# Nanobody substitutions against a *Caenispirillum* response regulator receiver protein

The target was a response regulator receiver protein from *Caenispirillum*.

Target sequence: MPSAAPSFPGLRVLLAEDNWSIALTMSTMLEDWGCTVVSVAADCASAEDLAATADADCAVLDIELLDGLCYSAAERAAARGMAVIFTSGYDTPPDLPPALRDTPWLVKPVAPAHLQRALQSLLETRNA

Starting nanobody, numbered sequentially: EVQLVESGGGLVRAGGSLRLSCAASLRRVELRNAVVGWFRQDPGKEREFVAAIRWSDGDTSYPDSVKGRFTISKDNARNAVYLQMNNLKPEDTAVYYCAVLARPPDSPPIQHYWGQGTQVTVSS

A model of the two together, with the target as the first chain:
Amino acid sequence: MPSAAPSFPGLRVLLAEDNWSIALTMSTMLEDWGCTVVSVAADCASAEDLAATADADCAVLDIELLDGLCYSAAERAAARGMAVIFTSGYDTPPDLPPALRDTPWLVKPVAPAHLQRALQSLLETRNA
Amino acid sequence: EVQLVESGGGLVRAGGSLRLSCAASLRRVELRNAVVGWFRQDPGKEREFVAAIRWSDGDTSYPDSVKGRFTISKDNARNAVYLQMNNLKPEDTAVYYCAVLARPPDSPPIQHYWGQGTQVTVSS
Repeated sequence: MPSAAPSFPGLRVLLAEDNWSIALTMSTMLEDWGCTVVSVAADCASAEDLAATADADCAVLDIELLDGLCYSAAERAAARGMAVIFTSGYDTPPDLPPALRDTPWLVKPVAPAHLQRALQSLLETRNA
Repeated sequence: EVQLVESGGGLVRAGGSLRLSCAASLRRVELRNAVVGWFRQDPGKEREFVAAIRWSDGDTSYPDSVKGRFTISKDNARNAVYLQMNNLKPEDTAVYYCAVLARPPDSPPIQHYWGQGTQVTVSS
């Protein structure tokens, strides 16, 4: 499957995505790059719980999940030191809290190159 | 341990058909929350999503590039997934991989498994 050194060896990722085929596709891309997808949440309540408890380095979070907008999960993840990336079907964030204004935002369908660049940028910033 | 074995690849002329199979040795993998899919890859490129099925209810998903030509299905008794590929075109030439995103019972985290791939070649 992978034939070269992975881009993000051992990076632990919390994924929040309620569309099951997108969850498979994104998990595939992440694992191709060496990541471990530690959990997948399909709703905000689960995403909030996992943000508070999971052993993850970063969180890739769909803004809109089955039970609403998922900004609280992002705030919890960030408070624990996770790097956060949002995904969304919208071009602009609805009602984005000011505390999250600098969070990377990827419009669905997420191009692999865009996710990879967002992860690289977050790791460079985090290590700085 | 889960192993995925793809079969059914080969050489076919444009307009032809192939049926790929993915058999899982699933003595311990719980499929009730699993998603099984097919991806394909040209050398030097990233894998492209081709088809997926949610095991619990059989719901399916396809990209526009194959919709109407490819059909994914499952066989609960054999823990197998099939990809029927009709009206094949030269651009469908690739290695096809089976993938499973599963949550074993009482065993977070999610587990992601891949097969070794099967070659499909469509000649004009």

However plausible they seem, the structures and binding effects described here were computed, not measured.

## Asp59Glu

Asp59Glu made no appreciable predicted difference against the starting nanobody, which remained the reference. In CDR2, Asp59 had lain against target Trp20 and hydrogen-bonded to it. The longer glutamate kept the contact without the bond, a change perhaps offset by new contacts elsewhere with target Asp32 and Ser39.

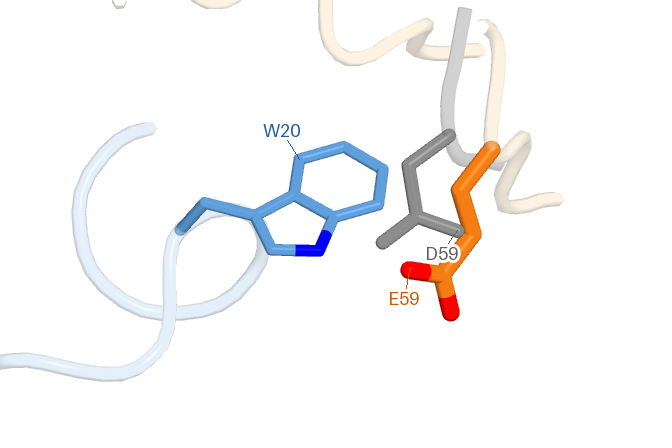
Asp59Glu beside target Trp20, with the old side chain gray, the new one orange and the target blue. The close-ups each come from a single predicted structure, whose polar contacts are dashed; some don't hold up in repeat predictions, and the text doesn't count them.

## Val35Thr/Asp59Leu

Val35Thr/Asp59Leu gave a predicted loss. The mutant could not be placed reliably on the target, so its contacts were unknown. Threonine added a hydroxyl where CDR1 Val35 had met target Trp20 and Leu24, and leucine could not supply the hydrogen bond of Asp59. Either might have been responsible.

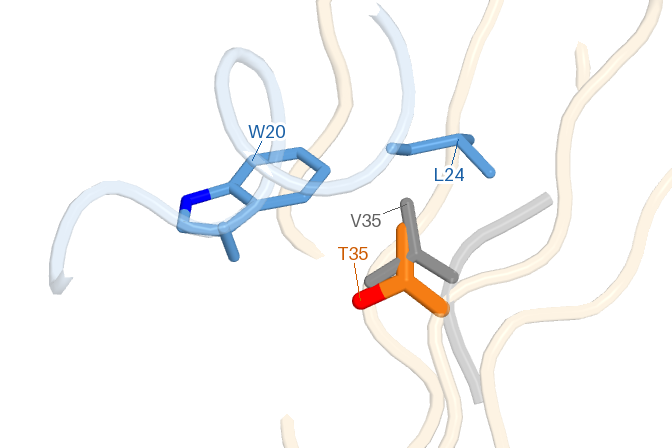
Val35Thr with target Trp20 and Leu24.

## Pro109Gln

Pro109Gln left predicted binding essentially unchanged and was not kept. The CDR3 proline had only grazed the target loop from Val37 to Ser39. Glutamine rested against target Val38, and binder Phe49 reached target Thr25, but the added contact brought no evident advantage.

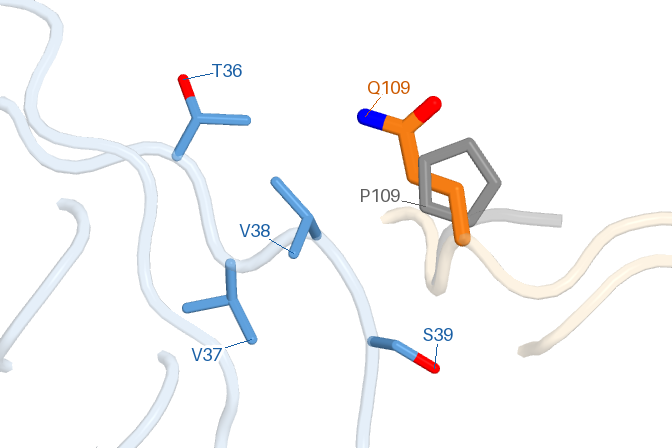
Pro109Gln near target Thr36, Val37, Val38 and Ser39.

## Asp59Ser/Leu101Gln

Asp59Ser/Leu101Gln was predicted to be neutral, and the reference stood. The short serine all but lost contact with target Trp20. In CDR3, Leu101 had covered target Ala23 and Leu24, whereas glutamine kept Leu24 and hydrogen-bonded to target Ser27. The effects may have cancelled, or both may have been small.

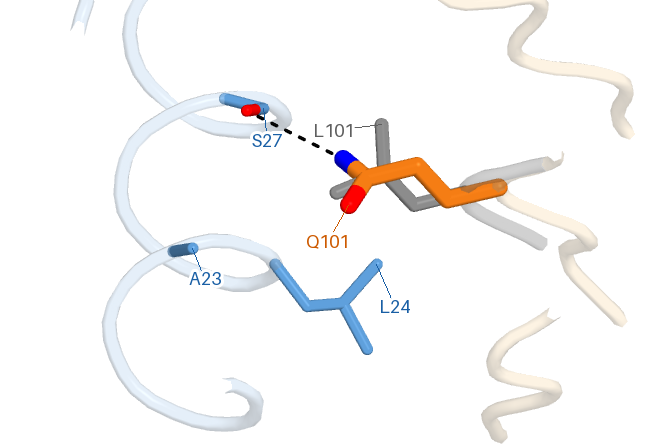
Leu101Gln with target Ala23, Leu24 and Ser27.

## Arg54Trp/Pro109Ile

A large predicted loss followed Arg54Trp/Pro109Ile. CDR2 Arg54 had leaned on target Trp20, while Pro109 had contributed little contact. A rigid indole may have fitted poorly where flexible arginine had lain, but no dependable complex emerged, and the isoleucine could not be cleared of blame.

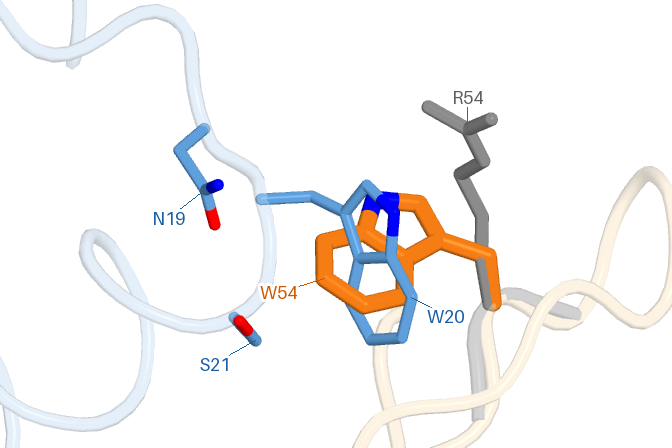
Arg54Trp laid onto the reference's pose, near target Asn19, Trp20 and Ser21.

## Pro109Gln/His112Leu

Pro109Gln/His112Leu produced a predicted gain and became the reference. Gln109 settled against target Ser39, which proline had only skimmed. Leu112 stayed against target Ser27 and Glu31 but gave up the histidine's hydrogen bonds to target Thr28 and Glu31. Binder Phe49 gained contact with target Thr25, while binder Ser61 lost its bond to target Ser21.

Because Pro109Gln alone had been neutral, the gain pointed to the leucine, by itself or together with the glutamine. Nonpolar packing may have suited this helix face better than hydrogen bonds that had to compete with water.

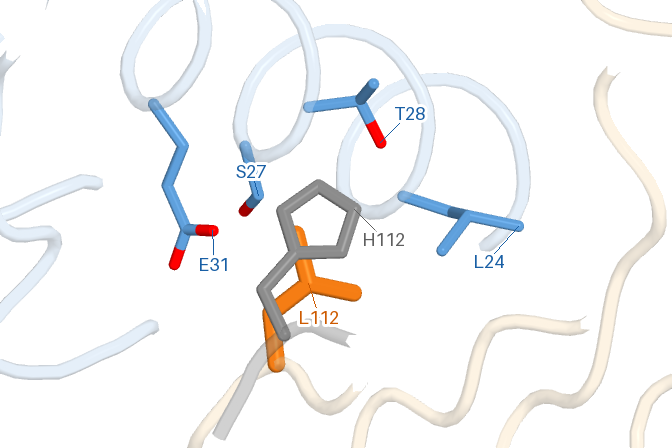
His112Leu with target Leu24, Ser27, Thr28 and Glu31.

## Asp59Phe/Gln109Lys

Asp59Phe/Gln109Lys caused a large predicted loss. Phenylalanine removed the hydrogen-bond partner of target Trp20, and lysine put a positive charge where glutamine had met target Ser39. With no trustworthy arrangement of the two chains, the new contacts could not be read.

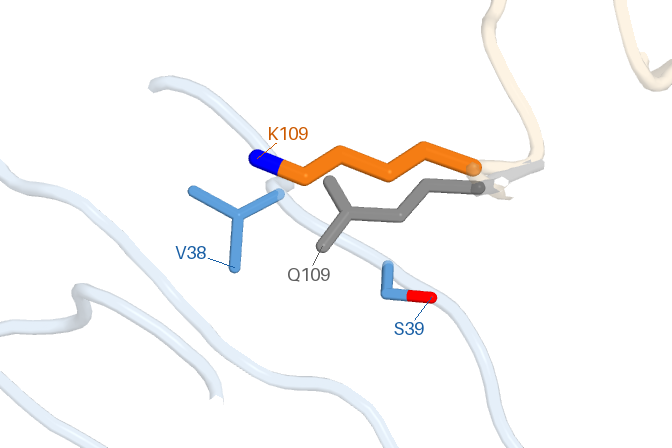
Gln109Lys near target Val38 and Ser39.

## Asp59Phe

On its own, Asp59Phe also brought a large predicted loss. The binding geometry was again uncertain, but a bulky ring probably could not replace the small carboxylate beside target Trp20. This substitution was enough to account for the preceding result, leaving the lysine's effect unresolved.

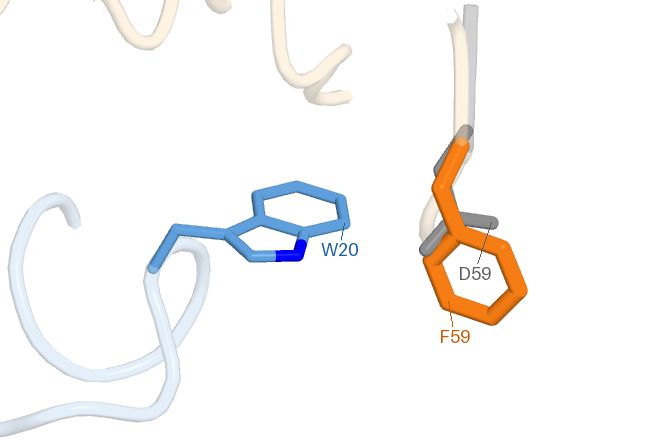
Asp59Phe beside target Trp20.

## Gln111Leu

Gln111Leu yielded a predicted gain and was carried forward. The CDR3 glutamine had made no lasting target contact, and leucine merely brushed target Val37, Val38 and Ser39. Next to it, however, binder Gln109 now hydrogen-bonded to the backbone of target Val38, and the backbone of binder Ile110 to target Ser39. Framework Arg47 also formed a salt bridge with target Glu31. The benefit may therefore have been indirect, through a better-seated CDR3.

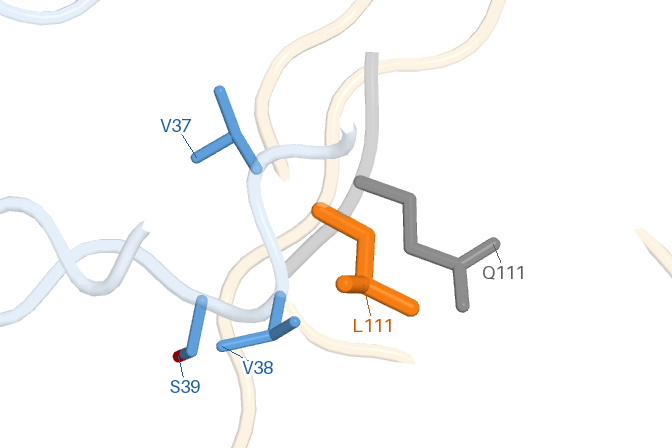
Gln111Leu near target Val37, Val38 and Ser39.

## Val35Gly/Gln109Glu

With Val35Gly/Gln109Glu, the predicted loss was large. Glycine gave up the valine's packing against target Trp20 and Leu24, probably leaving a gap, and binder Asp59 lost its bond to Trp20. Glu109 still touched target Ser39 but, lacking an amide donor, no longer bonded to the backbone of target Val38. Both sites could have contributed.

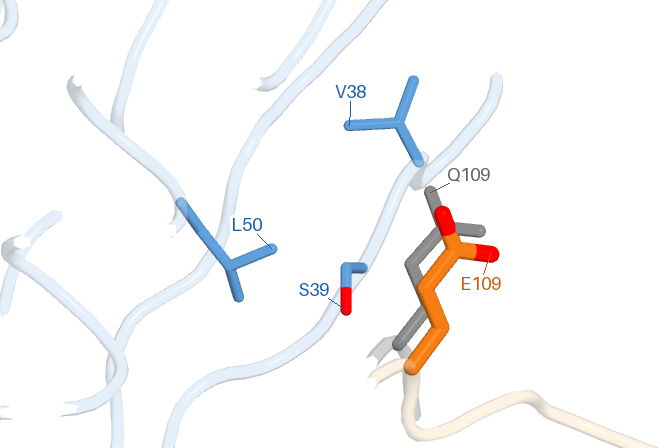
Gln109Glu with target Val38, Ser39 and Leu50.

## Val35Pro/Gln109Asp

Val35Pro/Gln109Asp resulted in a predicted loss. Proline preserved the contacts with target Trp20 and Leu24, though it may have strained the binder's backbone. Asp109 exchanged the hydrogen bond to the target's Val38 backbone for one to Ser39, and binder Arg47 lost its salt bridge to target Glu31. Neither substitution was tested alone.

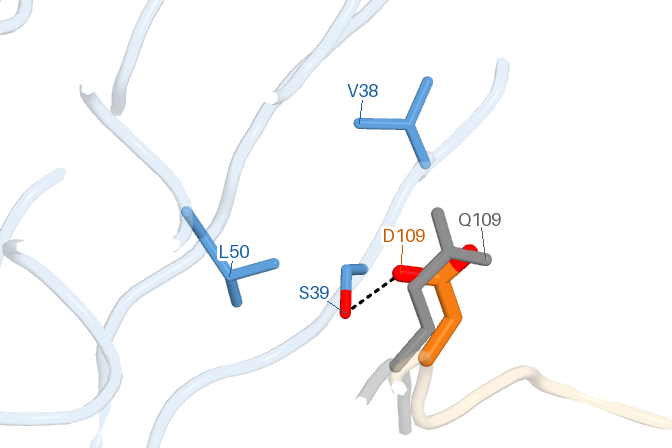
Gln109Asp with target Val38, Ser39 and Leu50.

## Ile53Thr/Asp59Glu

Ile53Thr/Asp59Glu delivered a predicted gain, and both substitutions entered the reference. In CDR2, residue 53 stayed at the fringe of target Trp20, while Glu59 retained the aspartate's packing and hydrogen bond there. These unchanged contacts did not explain the gain. Asp59Glu had been neutral and lacked that bond in the starting nanobody, so Thr53 or the altered CDR3 may have helped position the glutamate.

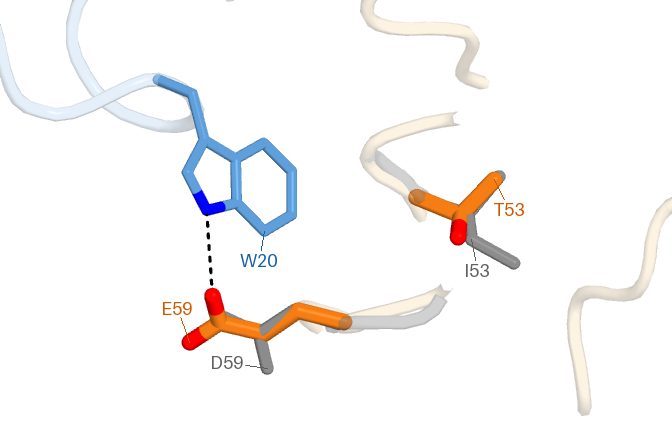
Ile53Thr/Asp59Glu beside target Trp20.

## Glu30Asp/Val35Ala

Neither a gain nor a loss was predicted for Glu30Asp/Val35Ala, which was set aside. CDR1 residue 30 had no consistent target contact in either form. Alanine still reached target Trp20 and Leu24, and binder Leu101 picked up target Val40, suggesting that a methyl group could suffice at position 35.

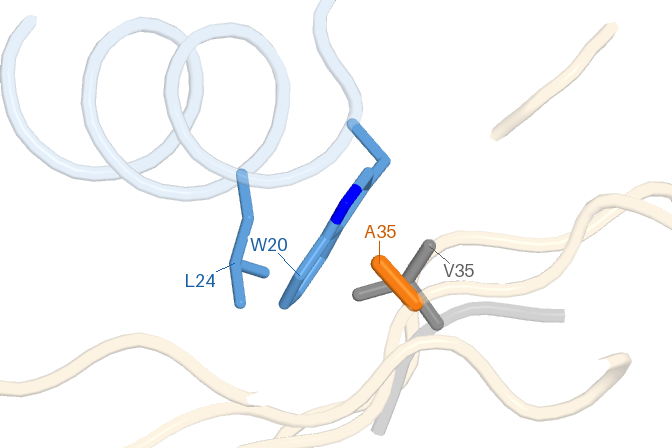
Val35Ala with target Trp20 and Leu24.

## Asp106Gly

Asp106Gly came out level with the reference in predicted binding and was not adopted. Neither residue engaged the target steadily, consistent with this CDR3 side chain being dispensable.

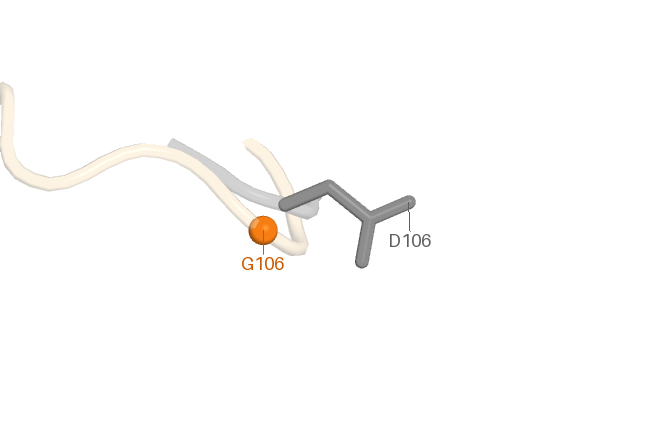
Asp106Gly, with no target residue close enough to draw.

## Glu30Asp/Pro105Thr

Glu30Asp/Pro105Thr led to a predicted loss. Neither position held a stable target contact before or after, so the interface offered no explanation. Since Glu30Asp had appeared in a neutral mutant, a looser CDR3 without its proline was one possibility.

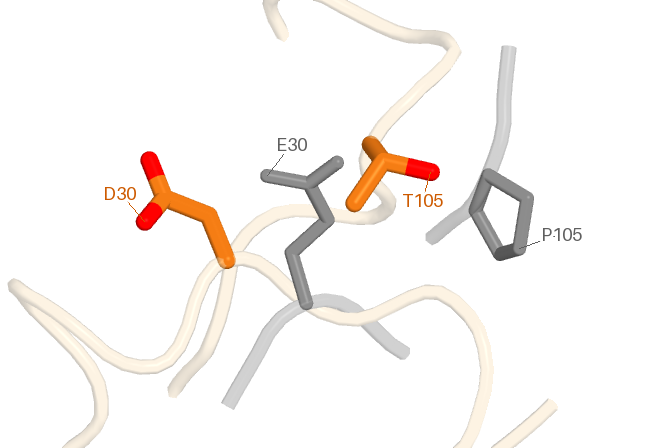
Glu30Asp/Pro105Thr, with no target residue near enough to show.

## Ser61Arg/Ile110Phe

For Ser61Arg/Ile110Phe, a large loss was predicted. In CDR2, arginine touched target Trp20 as serine had. Phe110 kept the main-chain hydrogen bond with target Val40 but lost the isoleucine's packing there and its backbone bond to target Ser39. Binder Gln109 also lost its bond to target Val38, and binder Leu112 its contact with target Thr28. The ring may have displaced CDR3, although the arginine could have contributed.

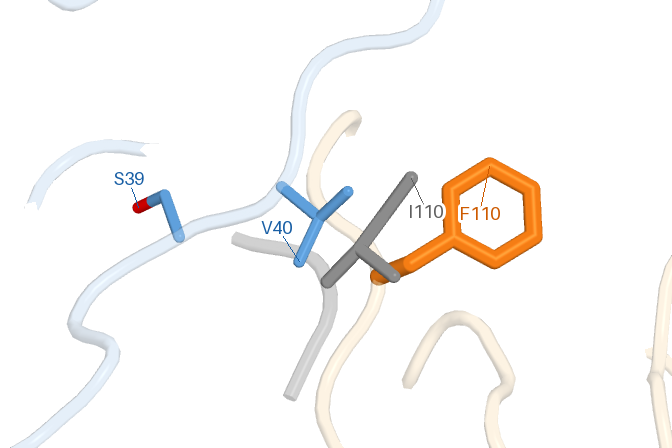
Ile110Phe with target Ser39 and Val40.

## Val35Thr/Thr60Glu

Val35Thr/Thr60Glu incurred a large predicted loss. Thr35 retained the valine's contacts with target Trp20 and Leu24, and CDR2 residue 60 remained marginal to Trp20. However, binder Glu59 lost its bond to Trp20, and binder Leu112 came away from target Thr28. A hydroxyl in a nonpolar patch, or a second acid beside Glu59, might have unsettled the fit.

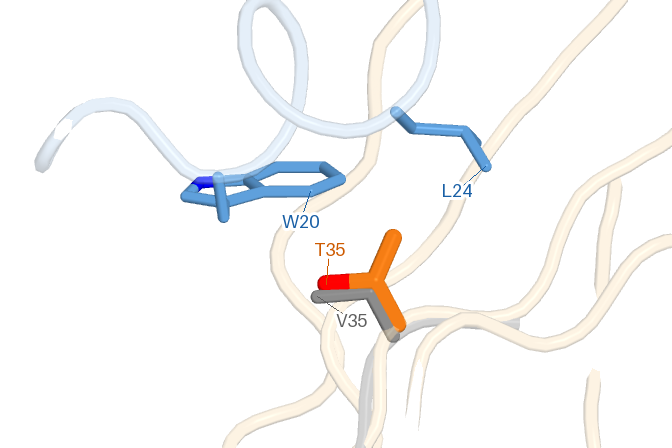
Val35Thr beside target Trp20 and Leu24.

## Ile53Thr/Asp59Glu/Pro109Gln/Gln111Leu/His112Leu

The best design combined these five substitutions, with a large predicted gain over the start and a confidently modelled interface.

Final nanobody: EVQLVESGGGLVRAGGSLRLSCAASLRRVELRNAVVGWFRQDPGKEREFVAATRWSDGETSYPDSVKGRFTISKDNARNAVYLQMNNLKPEDTAVYYCAVLARPPDSPQILLYWGQGTQVTVSS

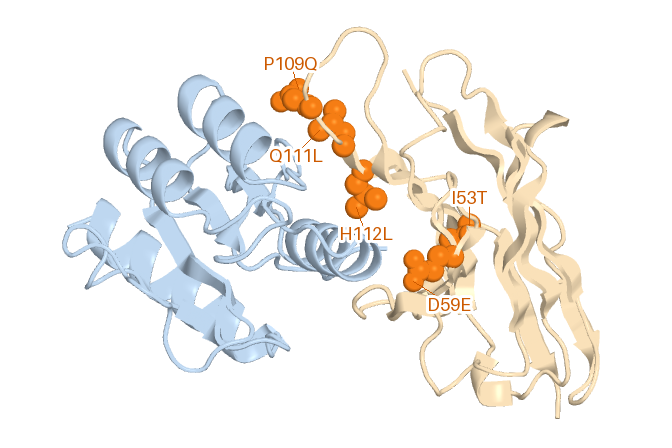
The whole final complex, with the target pale blue, the binder pale orange and the side chains that differ from the start as orange spheres.

The predictions favored enclosing target Trp20 with binder Val35, Ala52, Arg54, Glu59 and Ser61. Position 35 suited a small nonpolar side chain, valine or alanine. Position 59 did best as a hydrogen-bonding glutamate alongside Thr53, though serine was tolerated in one pairing.

Along the target helix from Ala23 to Glu31, the favored binder surface was largely hydrophobic: Phe39, Phe49, Leu101, Trp114 and leucine rather than histidine at 112. Framework Arg47 complemented target Glu31 and Asp32, while framework Glu46 hydrogen-bonded to target Trp33. At the target loop from Val38 to Val40, the models preferred hydrogen bonds from the binder's Gln109 amide and Ile110 backbone, with Leu111 next to them.

The clearest substitution to avoid was phenylalanine at binder position 59. The predictions also disfavored mutants carrying glycine, proline or threonine at 35, acids at 109, aromatic rings at 54 or 110, Glu60, Arg61, Thr105 or Ile109, though each was seen only in combination.